A tryptophan in the loop just ahead of the paired catalytic cysteines marked the binding site on the thioredoxin domain of protein disulfide-isomerase from Aspergillus oryzae. The binder was a 121-residue nanobody (VHH), and each design introduced one replacement into the parent sequence, meaning the best design up to that point. All structures were predicted, and all outcomes were computed from their interfaces rather than measured.

Target sequence: VLDDKVEPSIKSEAIPETQEGPVTVVVAHSYKDLVLDNEKDVLLEFYAPWCGHCKALAPKYEELASLYKDIPEVTIAKIDATANDVPDSITGFPTIKLFAAGAKDSPVEYEGSRTVEDLANFVKENGK

Starting nanobody sequence: QVQLVETGGGLVQPGGSLRLSCTASGFTFDDDDTNWVRQAPGKGLEWLSGIFSVPGGIYYADSVKGRFTISRDNAKNTLYLQMNSLQPDDTAVYFCARAEEGPGGRLRYYWGQGTQVTVSS

Co-folded model of the target and the binder:
Amino acid sequence: VLDDKVEPSIKSEAIPETQEGPVTVVVAHSYKDLVLDNEKDVLLEFYAPWCGHCKALAPKYEELASLYKDIPEVTIAKIDATANDVPDSITGFPTIKLFAAGAKDSPVEYEGSRTVEDLANFVKENGK
Amino acid sequence: QVQLVETGGGLVQPGGSLRLSCTASGFTFDDDDTNWVRQAPGKGLEWLSGIFSVPGGIYYADSVKGRFTISRDNAKNTLYLQMNSLQPDDTAVYFCARAEEGPGGRLRYYWGQGTQVTVSS
């Protein structure tokens, strides 16, 4: 078969050479590895750079991630859903989902207050 | 209906300046988050600047900090972007975007149709 068509480009940011902070940066090219194909609970924020609530969340999300920096079974992650193609349907920002180990095909969306305590409780209660 | 209309684009030489305007109808800007975002040819959307109620204040992307100034005149229901020291890399369609609180505390966005800015010798 001589199907020379190029696969459509997936919109993605470049994969970071290093992860600079406690929040893991996910891009479209790393989504499968960092979110789906692993044995970790992954809390993933889908954000937009023009989103004020996302900017307000950012320092709290950094604090949350710092609580988990020595807990390798949990990843606190974020993805710019405007610069990266994602498999999820995103209707507003921020959208926060927990991709629990063993249940990656059934992520649980967070609907609570955006405090460090409430997010940490959510991860504890819905993770593996 | 909520509408946003951008004006003020055009052709300008490198080093030049333009002032973009975005006029709203169907709502007022009072507490709204309002933003400027651009799309260069063949590129994705790039956020430039915003005025936010939460977290309060004015924010700029590093790429435009010091060259662009956002302001808003709520009495005229108009958002502005003063663009100075323009370079060819600033060539893009410029959009204004307004956020509205949606279900679950998520923001939903209303966009203008955009205005073309071209920086060329």

Residues were numbered sequentially along each chain, without an antibody numbering scheme. In the starting model, that tryptophan, target W50, was surrounded by binder N35, V37, L45, W47, F52, Y109 and W111. The binder's CDR2 lay against the helix carrying target G52, K55 and A56, while CDR3 reached from target H53 across G92 to T95 and on to E109, E111 and R114.

For binding to the target, D to N at position 33 of the binder was predicted to be strongly detrimental. In CDR1, D33 had only grazed target G52, yet with the amide in its place the nanobody could not be positioned reliably. So slight a contact did not explain the loss, although the carboxylate may have mattered for loop shape or electrostatics.

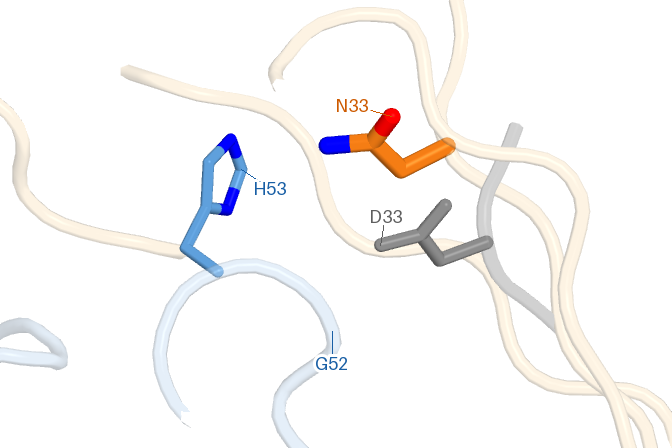
D to N at binder position 33 beside target G52 and H53, with the old side chain in gray, the new one in orange and target residues in blue. In every panel, a dashed line is a polar contact in that particular model; some don't hold up in repeat predictions, and the text doesn't count them.

The variant with R to N at position 106 was expected to bind more weakly than the parent sequence. In CDR3, R106 had rested against target G92, F93 and P94, hydrogen-bonded to T95 and formed salt bridges with E109 and E111. Of these, N106 kept only G92, adding a hydrogen bond to target R114. The hydrogen bonds from binder E101 to target H53 and from the binder G104 backbone to target R114 also disappeared. A short, neutral side chain apparently suited this acidic patch poorly.

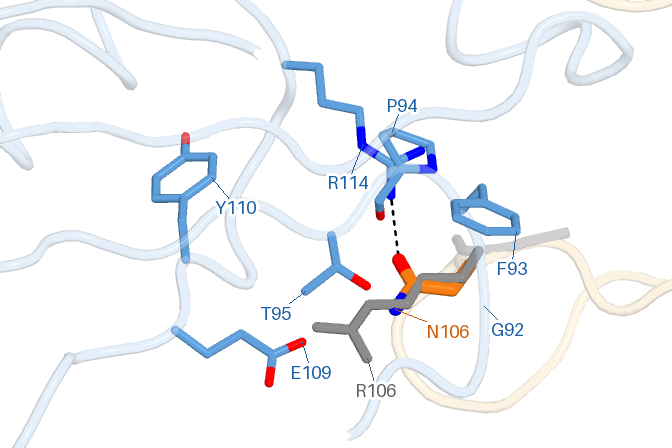
R to N at binder position 106, shown with target residues including G92, T95, E109 and R114.

Replacement of R with M at position 106 severely compromised predicted affinity. No dependable model of the complex emerged, so the contacts of M106 were unknown. Methionine offers a long, flexible chain but cannot reproduce arginine's salt bridges to target E109 and E111, suggesting that length alone was insufficient.

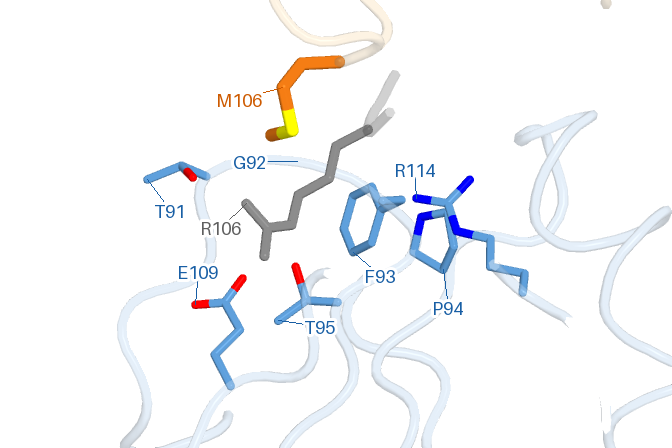
R to M at binder position 106, shown with target T91 through T95, E109 and R114.

The binder bearing R to K at position 106 was modelled as engaging the target more tightly than the parent sequence did. K106 preserved the packing against target G92 and F93 and the salt bridge with E109, while giving up P94, T95 and E111. Together with the neutral replacements, this pointed to positive charge as the important feature, though the contacts did not reveal why lysine surpassed arginine. This design became the parent sequence.

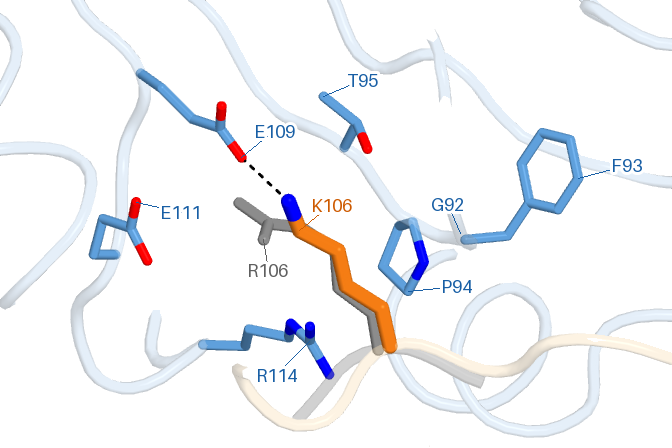
R to K at binder position 106, shown with target G92 through T95, E109, E111 and R114.

Y to W at position 109 was highly detrimental to computed binding. In the parent sequence, binder Y109 of CDR3 lay against target W50 and C51 and hydrogen-bonded to the W50 backbone, whereas the variant had no trustworthy placement. The larger indole lacks tyrosine's hydroxyl and may have been unable to satisfy the same backbone group in the available space.

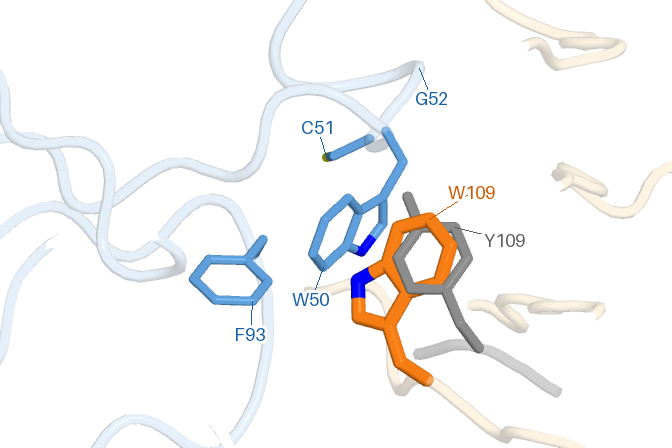
Y to W at binder position 109, shown with target W50, C51, G52 and F93.

The design with V to D at position 54 was expected to show far weaker binding than the parent sequence. V54, in CDR2, had brushed target G52, H53 and A56, and the bound arrangement became uncertain once it was replaced. These light contacts explained little, but a carboxylate so close to the target helix might have been costly to strip of water.

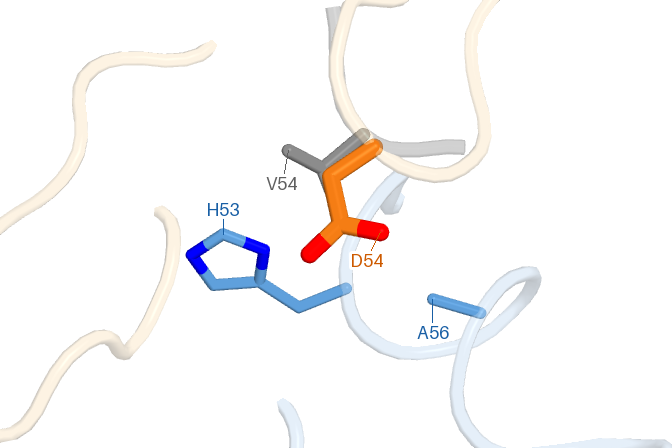
V to D at binder position 54, laid onto the earlier design's pose beside target H53 and A56.

Replacing K with Y at position 106 sharply reduced predicted affinity. Lysine had paired with target E109 and leaned on G92 and F93, but the tyrosine design could not be placed with confidence. A rigid, uncharged ring cannot make that salt bridge, which supported the inference that the position needed a cation.

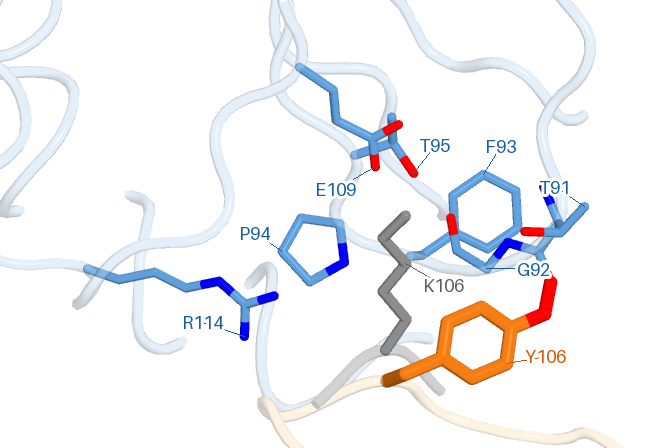
K to Y at binder position 106, shown with target T91 through T95, E109 and R114.

With Y to D at position 109, the binder was predicted to engage the target much less tightly than the parent sequence did. No reliable complex was obtained. Aspartate has no ring to cover target W50 and C51, and was probably too short to reach the W50 backbone. Since tryptophan had also fared badly, the site seemed to depend on tyrosine's particular combination of ring and hydroxyl.

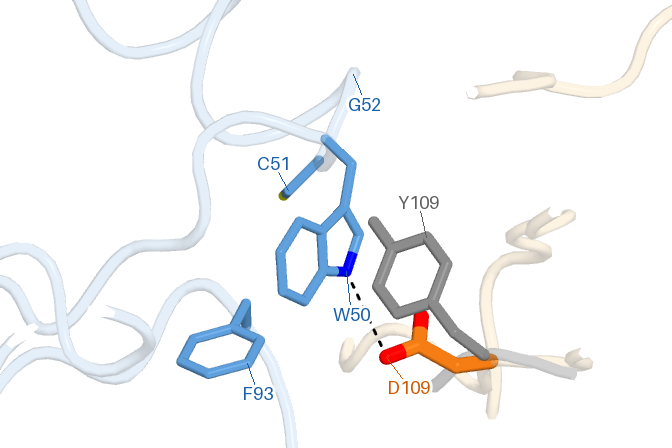
Y to D at binder position 109, shown with target W50, C51, G52 and F93.

For predicted binding, G to L at position 104 was neutral. In the parent sequence this CDR3 glycine made only glancing contact with target R114. L104 formed a backbone hydrogen bond to R114 and laid its side chain against target E111. There was evidently room for leucine, but the added contacts brought no clear benefit, and G104 was retained.

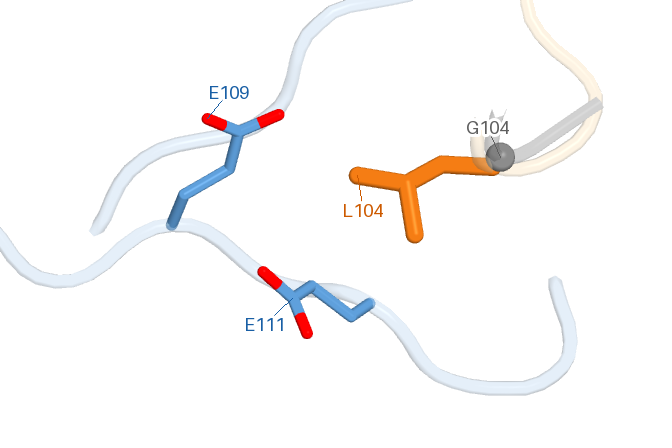
G to L at binder position 104, shown with target E109 and E111.

The variant with G to I at position 104 was expected to bind more weakly than the parent sequence. Like leucine, I104 met target E111, but it lacked the backbone hydrogen bond to R114, and a new hydrogen bond from binder K106 to target T95 did not make up the difference. Isoleucine branches next to the backbone and may have restricted a loop conformation that glycine and leucine allowed.

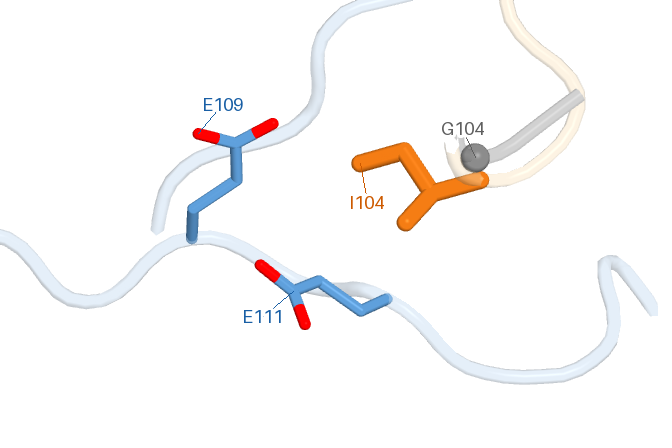
G to I at binder position 104, shown with target E109 and E111.

The replacement L to I at position 107 greatly compromised computed affinity. L107, in CDR3, had sat against target H53 while its backbone hydrogen-bonded to that of target F93. The isomer gave no convincing bound structure. Because size and hydrophobicity were essentially unchanged, the shifted branch point was the likely cause, perhaps by disturbing the backbone pairing.

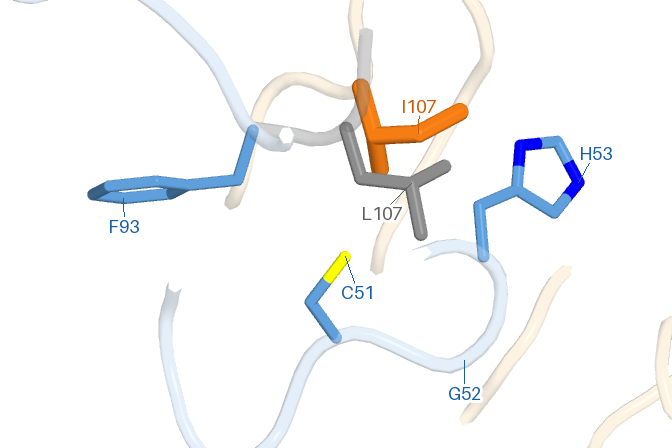
L to I at binder position 107, shown with target C51, G52, H53 and F93.

The binder bearing L to D at position 107 was modelled as holding the target less tightly than the parent sequence did. D107 kept both the packing against target H53 and the backbone bond to F93, and it added a hydrogen bond to H53. The cost of partly burying a charge may have outweighed that gain. The penalty was nevertheless smaller than with isoleucine, suggesting that shape near the backbone mattered as well as hydrophobicity.

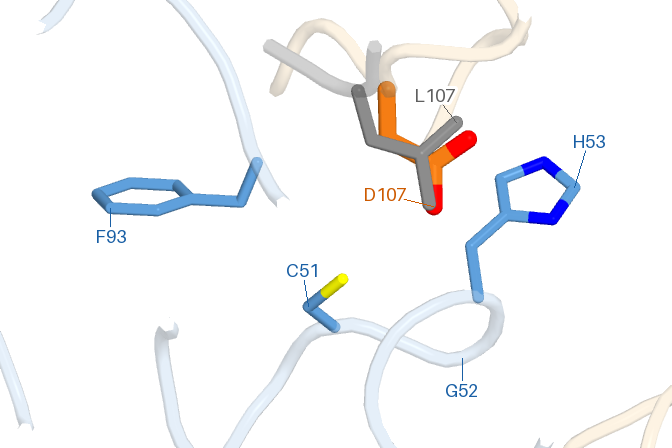
L to D at binder position 107, shown with target C51, G52, H53 and F93.

R to L at position 108 was detrimental to predicted binding. This CDR3 arginine had rested on target T91, whereas L108 only skimmed T91 and G92. The shorter, nonpolar side chain presumably covered this polar part of the target loop less well.

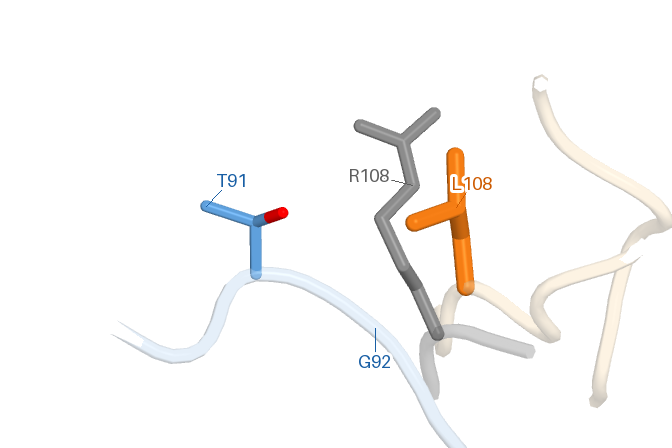
R to L at binder position 108, shown with target T91 and G92.

Much weaker binding than that of the parent sequence was expected for N to W at position 35. In CDR1, N35 had both pressed against target W50 and hydrogen-bonded to its backbone. The variant's position on the target remained unresolved, plausibly because the new indole crowded the space that W50 needed.

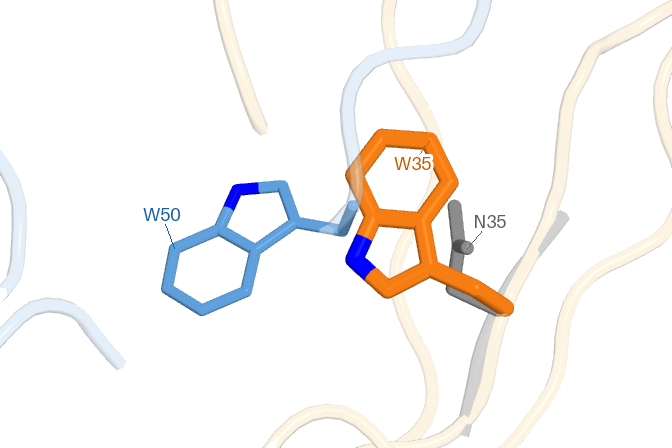
N to W at binder position 35, laid onto the earlier design's pose beside target W50.

Replacement of N with M at position 35 also cut predicted affinity severely. M35 still lay against target W50, but the hydrogen bond to its backbone was gone, and binder W47 lost contact with target P49 and K55. A small polar side chain thus appeared to help seat W50, and with it the neighbouring framework, in a way that nonpolar packing alone did not.

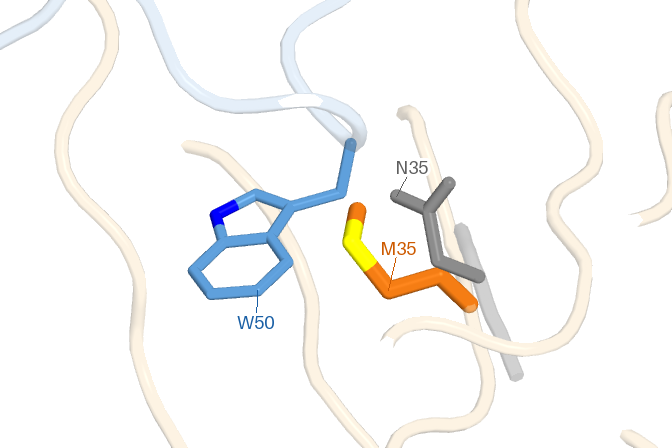
N to M at binder position 35, shown with target W50.

The binder carrying P to Q at position 55 was predicted to engage the target less tightly than the parent sequence did. P55, in CDR2, had fitted against G52, K55 and A56 of the target helix. Q55 kept the K55 and A56 contacts and hydrogen-bonded to the A56 backbone, but lost G52. Proline's compact ring may have matched the helix surface better while also stiffening the loop.

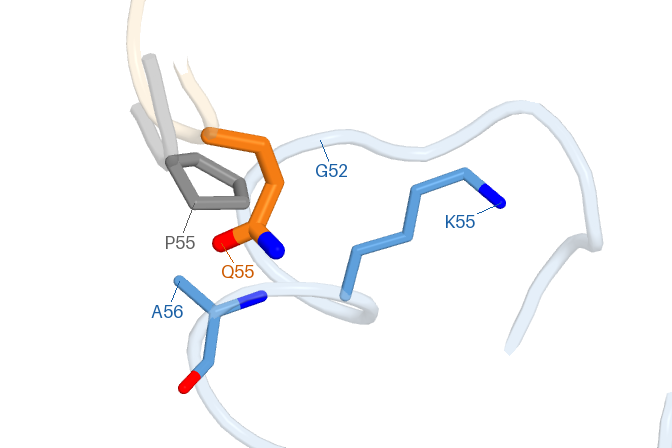
P to Q at binder position 55, shown with target G52, K55 and A56.

For computed binding, D to L at position 33 was strongly detrimental. D33 had made only marginal contact with target G52, and the leucine design yielded no credible complex. The contacts again offered no explanation, but poor results with both a polar and a nonpolar substitute of similar size implied a role for the carboxylate itself.

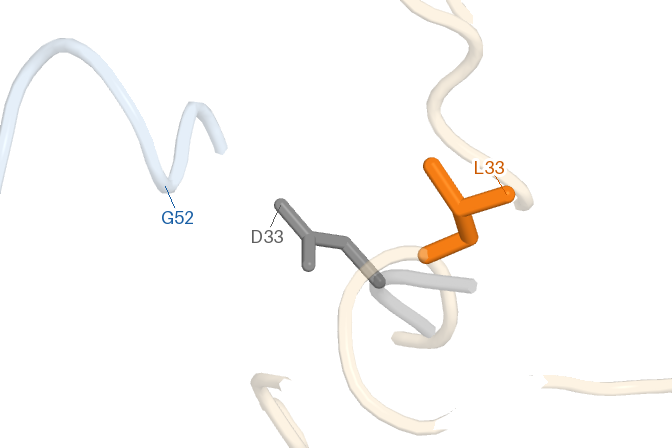
D to L at binder position 33, laid onto the earlier design's pose beside target G52.

The variant with G to I at position 102 was expected to show stronger binding than the parent sequence. G102, in CDR3, had made no consistent contact with the target, and I102 touched target T91 and G92 only lightly. That hardly accounted for the gain, which might instead have come from reducing the flexibility of a glycine-rich loop. The replacement was carried forward.

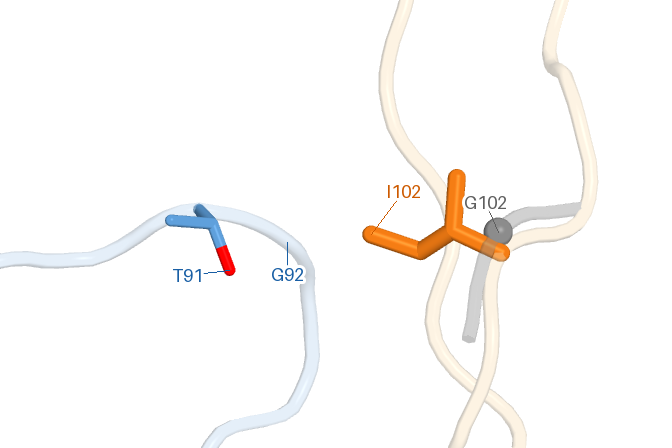
G to I at binder position 102, shown with target T91 and G92.

The best design overall combined R to K at position 106 with G to I at position 102. Its interface was modelled with confidence, and its predicted binding was far better than that of the starting nanobody.

Final nanobody sequence: QVQLVETGGGLVQPGGSLRLSCTASGFTFDDDDTNWVRQAPGKGLEWLSGIFSVPGGIYYADSVKGRFTISRDNAKNTLYLQMNSLQPDDTAVYFCARAEEIPGGKLRYYWGQGTQVTVSS

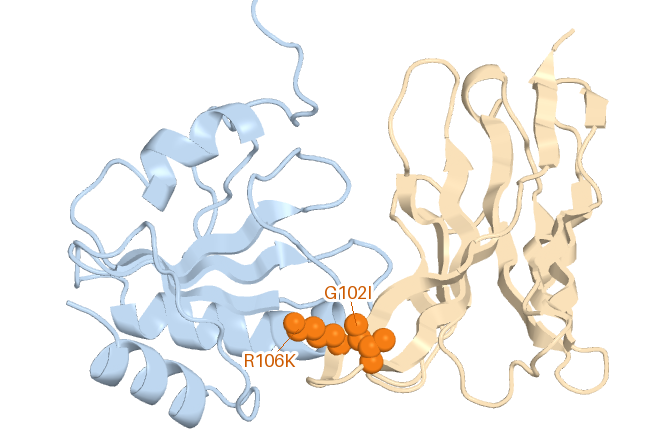
The whole final complex, with the target in pale blue, the binder in pale orange and the replaced side chains, I102 and K106, as orange spheres.

Taken together, the predictions favored a binder that enclosed target W50 with hydrophobic and aromatic side chains, here V37, L45, W47, F52 and W111, although these were never varied. Beside them, a small amide at binder position 35 and a tyrosine at 109 hydrogen-bonded to the W50 backbone. The target helix was best served by proline at binder position 55 and by leucine at 107, whose backbone also paired with target F93, while binder E101 hydrogen-bonded to target H53. Target E109 called for a flexible cation at binder position 106, preferably lysine, and target R114 bonded to the backbone of binder G104 and G105. Among binder positions with less contact, the models preferred D33, V54, I102 and R108.

The predictions argued against removing the charge at binder position 33 or 106, enlarging the side chain at 35 or 109, placing aspartate at 54, 107 or 109, and placing isoleucine at 104 or 107. An added hydrogen bond or contact did not by itself improve predicted binding, and a residue with little target contact was not necessarily safe to replace.